# Designing a minibinder for a Knr4/Smi1-like protein

The target, a Knr4/Smi1-like domain-containing protein from Sphingobacterium, poses a problem of mixed chemistry. Its binding site sets aromatic and aliphatic side chains among acidic ones, spread over loops and strands. A binder has to cover the greasy parts while leaving the charged groups either a partner or access to water. All structures and binding effects described here are computed, and none has been measured.

Target sequence: MLLELLQNKWKREGIKTFIPVRNNELISFQKTNNIVLPPDLIKYFNVLNGTGSEYTDTLYEFYALNKVKTINEEFENWKGIPNYRELLNIISSPGELYVFANYQFNLYVYAIRLYTELKKENEVYVFCGGDYKIIGNTFSKFLEEYINDSDLIRI

Starting binder: MSMSDEEAEELAKEVVEEELGVEAEVEVMQKKPDRYLALVIAWYPDDPDPPNYAASVYVYPDGSLTAKVFKLDPDTGSVLSEEEVERR

In silico complex, binder last:
Amino acid sequence: MLLELLQNKWKREGIKTFIPVRNNELISFQKTNNIVLPPDLIKYFNVLNGTGSEYTDTLYEFYALNKVKTINEEFENWKGIPNYRELLNIISSPGELYVFANYQFNLYVYAIRLYTELKKENEVYVFCGGDYKIIGNTFSKFLEEYINDSDLIRI
Amino acid sequence: MSMSDEEAEELAKEVVEEELGVEAEVEVMQKKPDRYLALVIAWYPDDPDPPNYAASVYVYPDGSLTAKVFKLDPDTGSVLSEEEVERR
Repeated sequence: MLLELLQNKWKREGIKTFIPVRNNELISFQKTNNIVLPPDLIKYFNVLNGTGSEYTDTLYEFYALNKVKTINEEFENWKGIPNYRELLNIISSPGELYVFANYQFNLYVYAIRLYTELKKENEVYVFCGGDYKIIGNTFSKFLEEYINDSDLIRI
Repeated sequence: MSMSDEEAEELAKEVVEEELGVEAEVEVMQKKPDRYLALVIAWYPDDPDPPNYAASVYVYPDGSLTAKVFKLDPDTGSVLSEEEVERR
């Protein structure tokens, strides 16, 4: 139901390419990164796999699985705005935070905490430079807020 | 689409520069079925690092456009304010 709403939302916004991630690719991603993906995120990638390297009408880009990496990796060579260097020094365990979307060329950045074992909760963060907050404790909760255009997903 | 990619890019850059009194650069251009999207950064010529503004600009084939402009904190990179601009 939630992913059907998201799919319809992106169709209405002219997002044309959703190549689902195959299960062997999901297994490879988990093995390479030594993490376990939660079921709701797995299901999302099996159905939608991001916005096809395009920004939606509301200026969000969701990444294909093969572009999802840690905030360390994402911002290691980032020289744009906002500056994310301070964030990497203050956020707990940044190597566990995987970036899956941005708003307006990294003005806001969205990441989910992934663990080496299956967890009941996977915290979803929004970042803007050195500022951050936790939006929710599951990817599905983030998607609900995103679909409803909730102020909770912005700083 | 009757507008060229180069025309759309120049219009997006110009609206940001003129409205804010800044220099601007288009970082991302995307051609959509009915408009262009330009993601722009901008700075004051005398203080270009870090850039002071981020903007999104939709450019329509008739030459009209809308922009959303974010002013950034030079120390933290946080958004200080947001405004909309329209031009026909």

The 88-residue binder meets the target with four strands and nearby loops. Its first two strands lie against target E54, Y55, D57, L59 and F105, while its fourth reaches Y103, Q104 and L107. Every swap is in the binder, and each trial is built on and compared with the running best, initially the starting design.

## Trial 1: R35M+K68R

R35M+K68R gives a predicted loss. In the starting design, binder R35 on strand 2 forms a salt bridge with target D57, and K68 on strand 4 grazes target Y103. Methionine cannot supply that charge pairing, whereas arginine at 68 keeps lysine's charge. The variant has no reliable placement on the target, so the lost bridge is only a suspect.

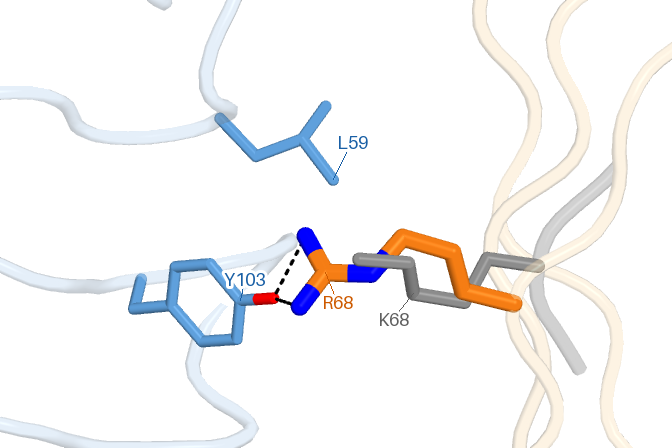
K68R is shown near target L59 and Y103, with the old side chain gray, the new one orange and target residues blue. Throughout, dashed lines are the polar contacts of just the one model drawn; the text goes by what most predictions agree on, which may be fewer bonds.

## Trial 2: Q30R+S56A

The modelled interface deteriorates with Q30R+S56A. Binder Q30, on strand 1, originally rests against target E54 and Y55 and hydrogen-bonds to the Y55 backbone, while S56 on strand 3 touches target L59. The swaps add length and charge at one position and remove a hydroxyl at the other. The resulting complex is too uncertain to show which matters.

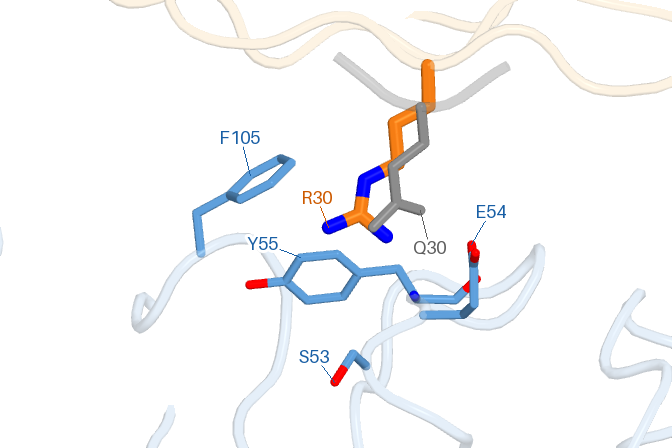
Q30R is shown with target S53, E54, Y55 and F105.

## Trial 3: Q30E

Q30E alone also brings a predicted loss, again without a trustworthy binding arrangement. Glutamate has nearly glutamine's shape, but it cannot donate a side-chain hydrogen bond and would put negative charge beside target E54. This suggests that the neutral amide suits the spot better than an acid does.

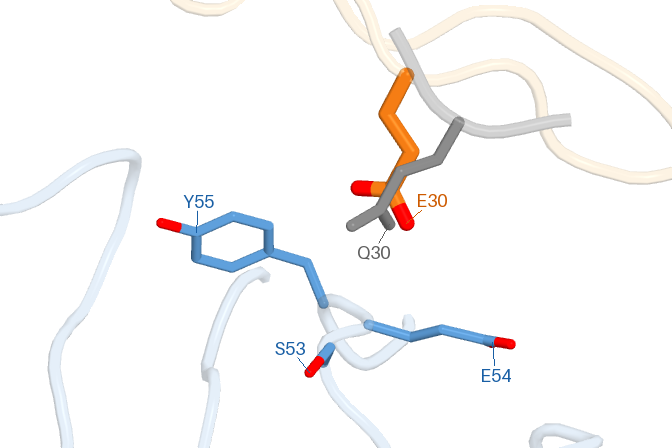
Q30E is shown beside target S53, E54 and Y55.

## Trial 4: M29K+L39S

M29K+L39S yields a predicted gain and becomes the running best. On strand 1, binder M29 has no consistent target contact, but K29 lies against target F105. On strand 2, L39 touches target Y55 and Q104, whereas the smaller S39 meets F105.

The surroundings rearrange too. F105 leaves binder E27 and V28 and picks up L37, and binder S56 moves from target L59 to Q104. Serine may make room for the aromatic ring while lysine's hydrocarbon stem flanks it, though neither swap can be credited separately.

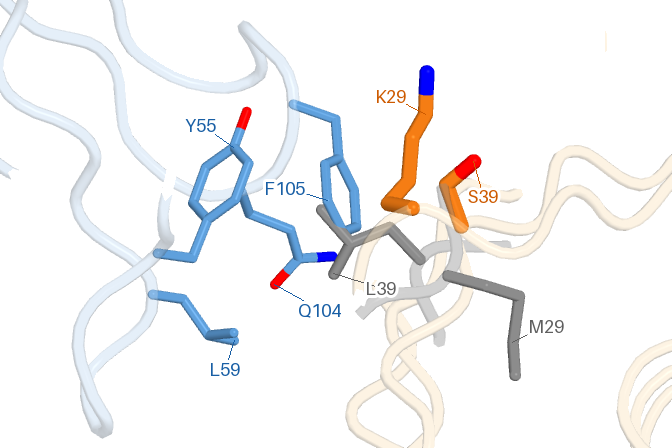
L39S and M29K are shown with target Y55, L59, Q104 and F105.

## Trial 5: Q30R+K32R

With Q30R+K32R, the modelled interface deteriorates. Binder R30 turns glutamine's contact with target E54 into a salt bridge and keeps the bond to the Y55 backbone. Along the same strand, K32 only brushes target E13, Y55 and D57, while R32 pairs with D57. Binder S56 loses its packing against target Q104.

The new contacts look attractive and do not explain the loss. Exposed salt bridges can be worth little, because both partners must give up water to form them.

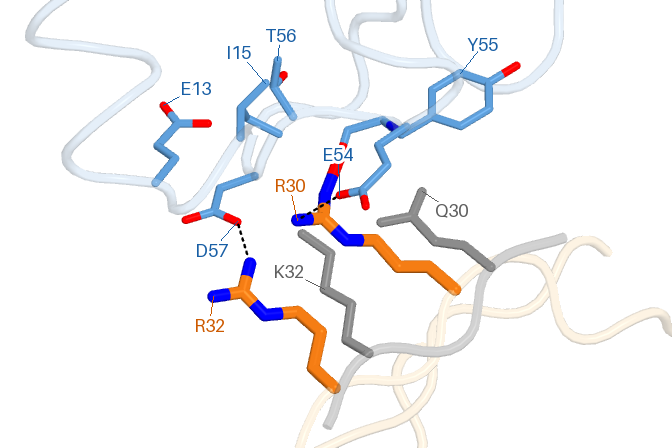
Q30R and K32R are shown among target residues including E54, Y55 and D57.

## Trial 6: F70I

F70I produces a predicted loss. On strand 4, binder F70 spans target Y103, Q104 and L107, but isoleucine reaches only L107. Binder L72 also leaves target I81. New hydrogen bonds from binder Q30 and Y58 to the target backbone, and the return of S56 to target L59, do not compensate. The broad ring probably covers this surface better than a short, branched side chain can.

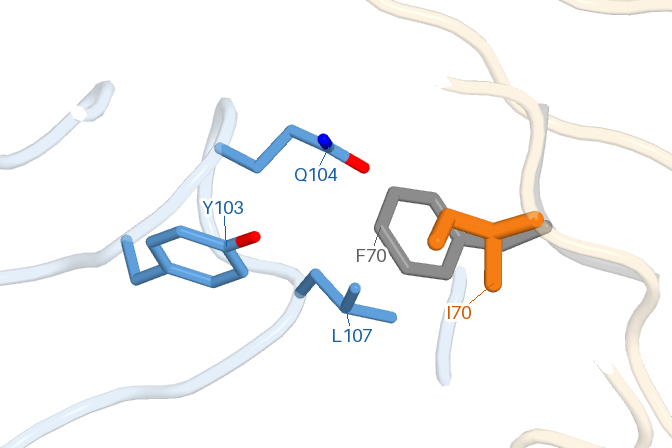
F70I is shown against target Y103, Q104 and L107.

## Trial 7: R35Y+L37I

R35Y+L37I leaves the modelled interface about as good as before, and the running best stays. Binder Y35 replaces the salt bridge to target D57 with a hydrogen bond. Nearby on strand 2, I37 keeps leucine's contacts with target L59 and F105 but drops Y55, and binder L72 loses target I81. In this pairing, a neutral donor that reaches D57 appears able to stand in for arginine.

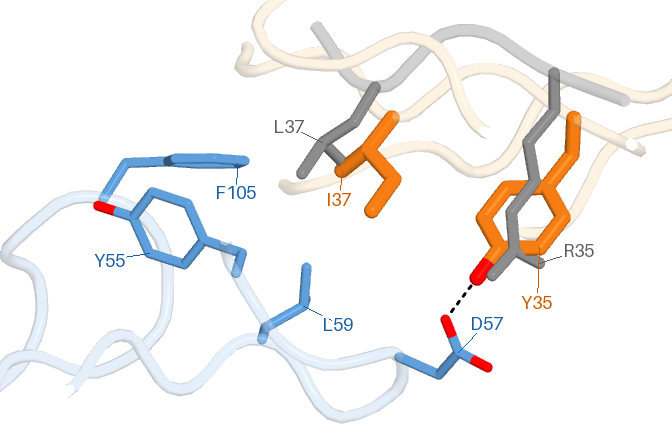
L37I and R35Y are shown with target Y55, D57, L59 and F105.

## Trial 8: N52A

N52A delivers a large predicted gain and is carried forward. Neither asparagine nor alanine at this strand 3 position makes lasting contact with the target. Elsewhere, binder S78 gains a hydrogen bond to the backbone of target C128, and V79 settles against target Y108. Binder S56 and L72 lose their packing on target Q104 and I81, respectively.

The effect seems indirect. Removing the polar amide may change how the binder's sheet and loops settle, but the contacts do not establish a cause.

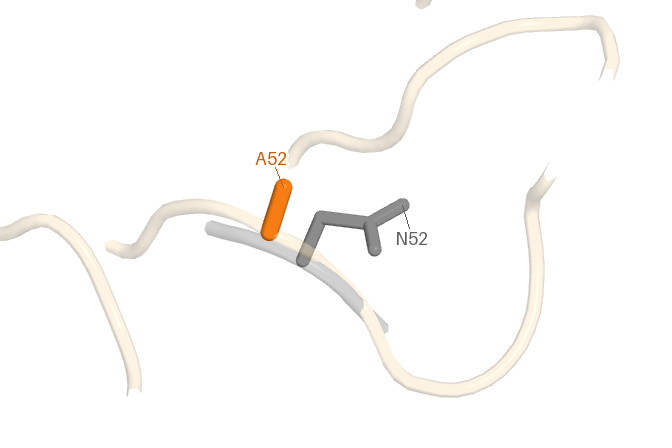
N52A is shown with no target residue close enough to be drawn.

## Trial 9: K29R+G77A

A predicted loss follows from K29R+G77A. Binder R29 lies against target F105, as lysine does. Loop residue G77 skims target P82 and G129, and alanine makes fuller contact with P82. Alanine might restrict a loop shape that glycine allows, or arginine might fit less well; the contacts leave this unresolved.

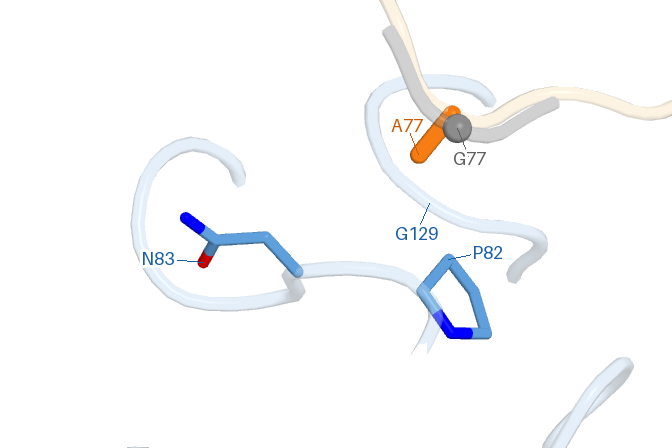
G77A is shown near target P82, N83 and G129.

## Trial 10: K29A+Y58R

The modelled interface deteriorates sharply with K29A+Y58R, and no dependable docked arrangement remains. Alanine removes the long stem that binder K29 lays against target F105. Arginine replaces Y58 on strand 3, which hydrogen-bonds to the backbone of target D57, with a flexible, charged side chain. Either swap could be responsible.

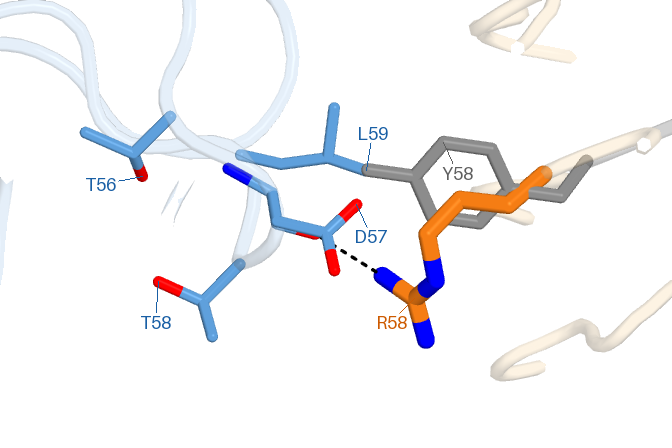
Y58R is shown with target T56, D57, T58 and L59.

## Trial 11: S56L

S56L causes a large predicted loss and leaves the binder's position uncertain. In the running best, binder S56 hydrogen-bonds to target Q104 and sits against F105. Leucine removes the hydroxyl and adds considerable bulk. Despite the hydrophobic neighbour, this position probably calls for a small polar residue, which would also fit the loss with the pair containing S56A.

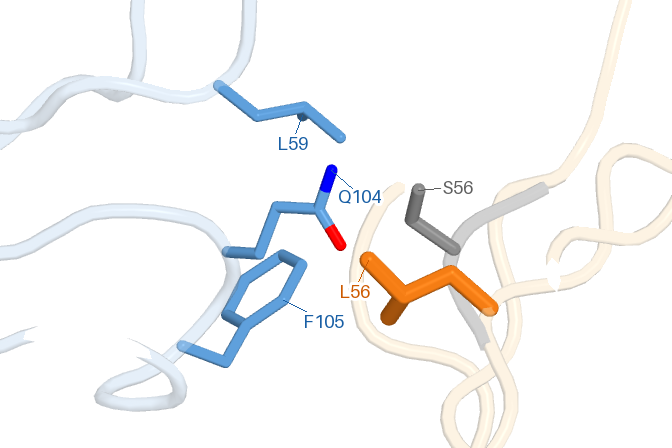
S56L is shown among target L59, Q104 and F105.

## Trial 12: R35Q

For R35Q, the predicted loss is large. Binder R35 forms a salt bridge with target D57, which the shorter, neutral glutamine hardly reaches. Added contacts between binder A55 and target Q104, S56 and L59, and F70 and Y103 do not make up for it. Together with the methionine and tyrosine variants, this suggests that position 35 needs both reach and a polar group able to engage D57.

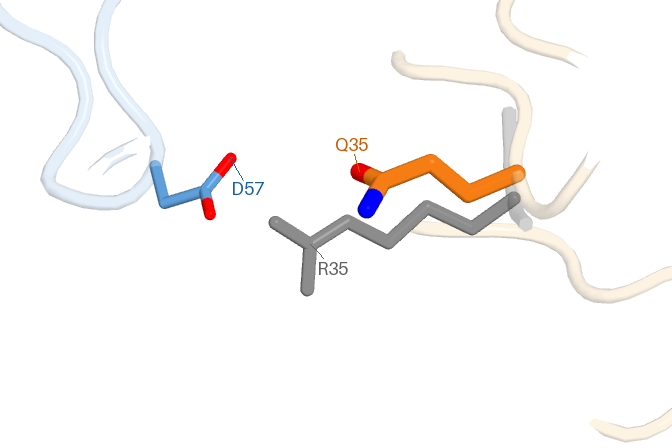
R35Q is shown next to target D57.

## Trial 13: Y58K+F70I

Y58K+F70I results in a large predicted loss. Binder K58 keeps tyrosine's hydrogen bond to the D57 backbone, while I70 retains target L107 but gives up Q104. Binder L37 loses target Y55 and F105, and S78 loses its bond to target C128, although new contacts include a salt bridge from binder K32 to target E54. F70I is already unfavourable alone on an earlier design, so lysine's share is unclear.

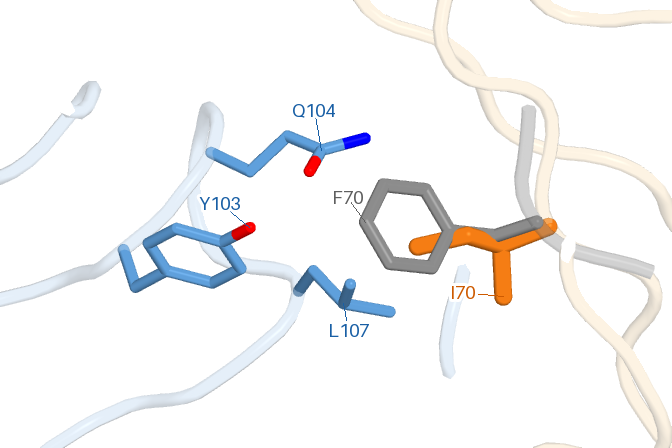
F70I is shown beside target Y103, Q104 and L107.

## Trial 14: Y58H

The modelled interface improves with Y58H, which joins the running best. The smaller histidine gives up the bond to the D57 backbone and only lightly touches target D57 and L59. Binder K32 gains a salt bridge to target E54, while Q30 loses its packing on target Y55, and L37 loses both Y55 and F105.

The contacts do not account for the gain, since several of the same changes accompany the loss in trial 13. They do suggest that the hydrogen bond from position 58 is dispensable.

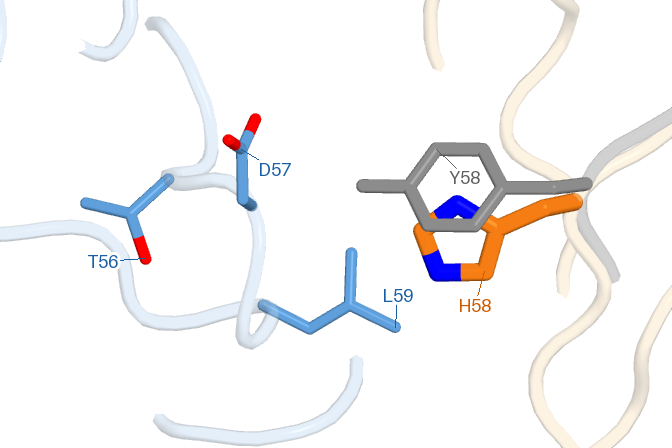
Y58H is shown with target T56, D57 and L59.

## Trial 15: A38V+S39T

A38V+S39T leads to a large predicted loss, with no convincing model of the complex. On strand 2, binder A38 is at the fringe of target F105, and S39 sits against it. Both swaps add branching close to the backbone, and threonine keeps serine's hydroxyl. Crowding, either at F105 or within the binder, is plausible but cannot be assigned to one swap.

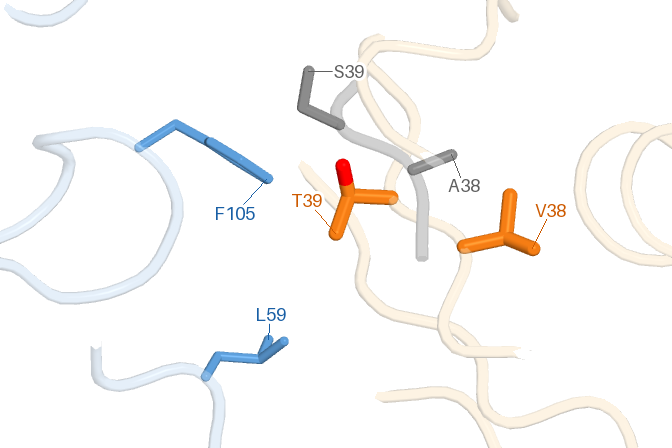
S39T and A38V are shown near target L59 and F105.

## Trial 16: P51I

With P51I, the modelled interface deteriorates markedly. Binder loop residue P51 rests on target I81, whereas isoleucine holds no stable contact with the target. Binder W43 moves onto I81, and S56 and F70 gain packing, but T76 loses its backbone bond to target G130 and S78 its packing on target D131. Proline's ring probably fixes a loop shape that hydrophobicity alone cannot preserve.

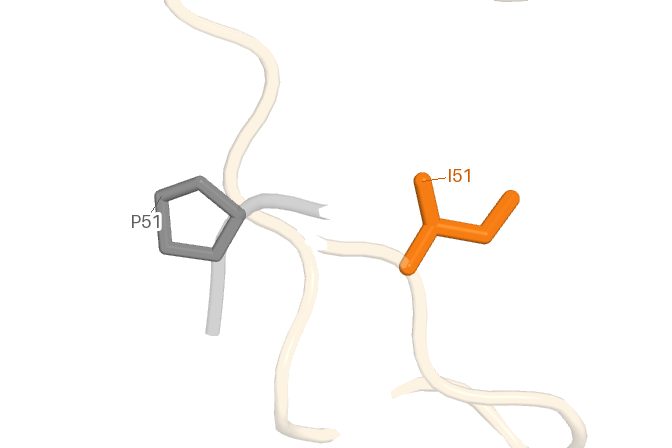
P51I is shown with the old binder laid onto the new pose and no target residue near enough to be drawn.

## The resulting design: M29K+L39S+N52A+Y58H

The best design overall comes from trial 14. Its interface is confidently modelled and represents a large predicted gain over the start.

Final binder: MSMSDEEAEELAKEVVEEELGVEAEVEVKQKKPDRYLASVIAWYPDDPDPPAYAASVHVYPDGSLTAKVFKLDPDTGSVLSEEEVERR

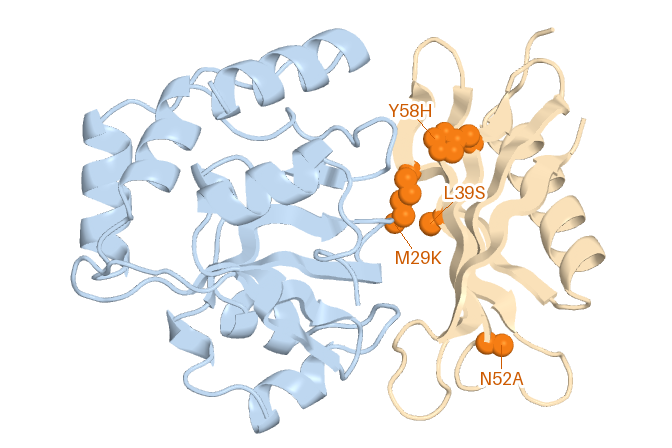
The whole final complex shows the target in pale blue, the binder in pale orange and the side chains that differ from the start as orange spheres.

## What this target wants from a binder

Around target F105, the predictions favour the long stem of binder K29 together with small serines at 39 and 56, the latter also bonding to target Q104. They favour a broad aromatic ring at binder 70, over target Q104 and L107, and proline at 51, which meets target I81 alongside binder I41. Binder L37 covers target L59. The loop holding binder T76, S78 and V79 adds hydrogen bonds to target G130 and D131 and packing on L107, Y108 and C128, though these three binder positions are untested.

At the acidic edge, the predictions favour a long donor such as arginine at binder 35 for target D57, with neutral Q30 and charged K32 meeting target E54 and the Y55 backbone. They also prefer alanine at binder 52 and histidine at 58, although neither makes a firm target contact.

The modelled results argue against added bulk at binder 38 and 39 together or at 56, an acid at 30, glutamine at 35, and isoleucine at 51 or 70. Extra salt bridges alone are no assurance of a predicted gain.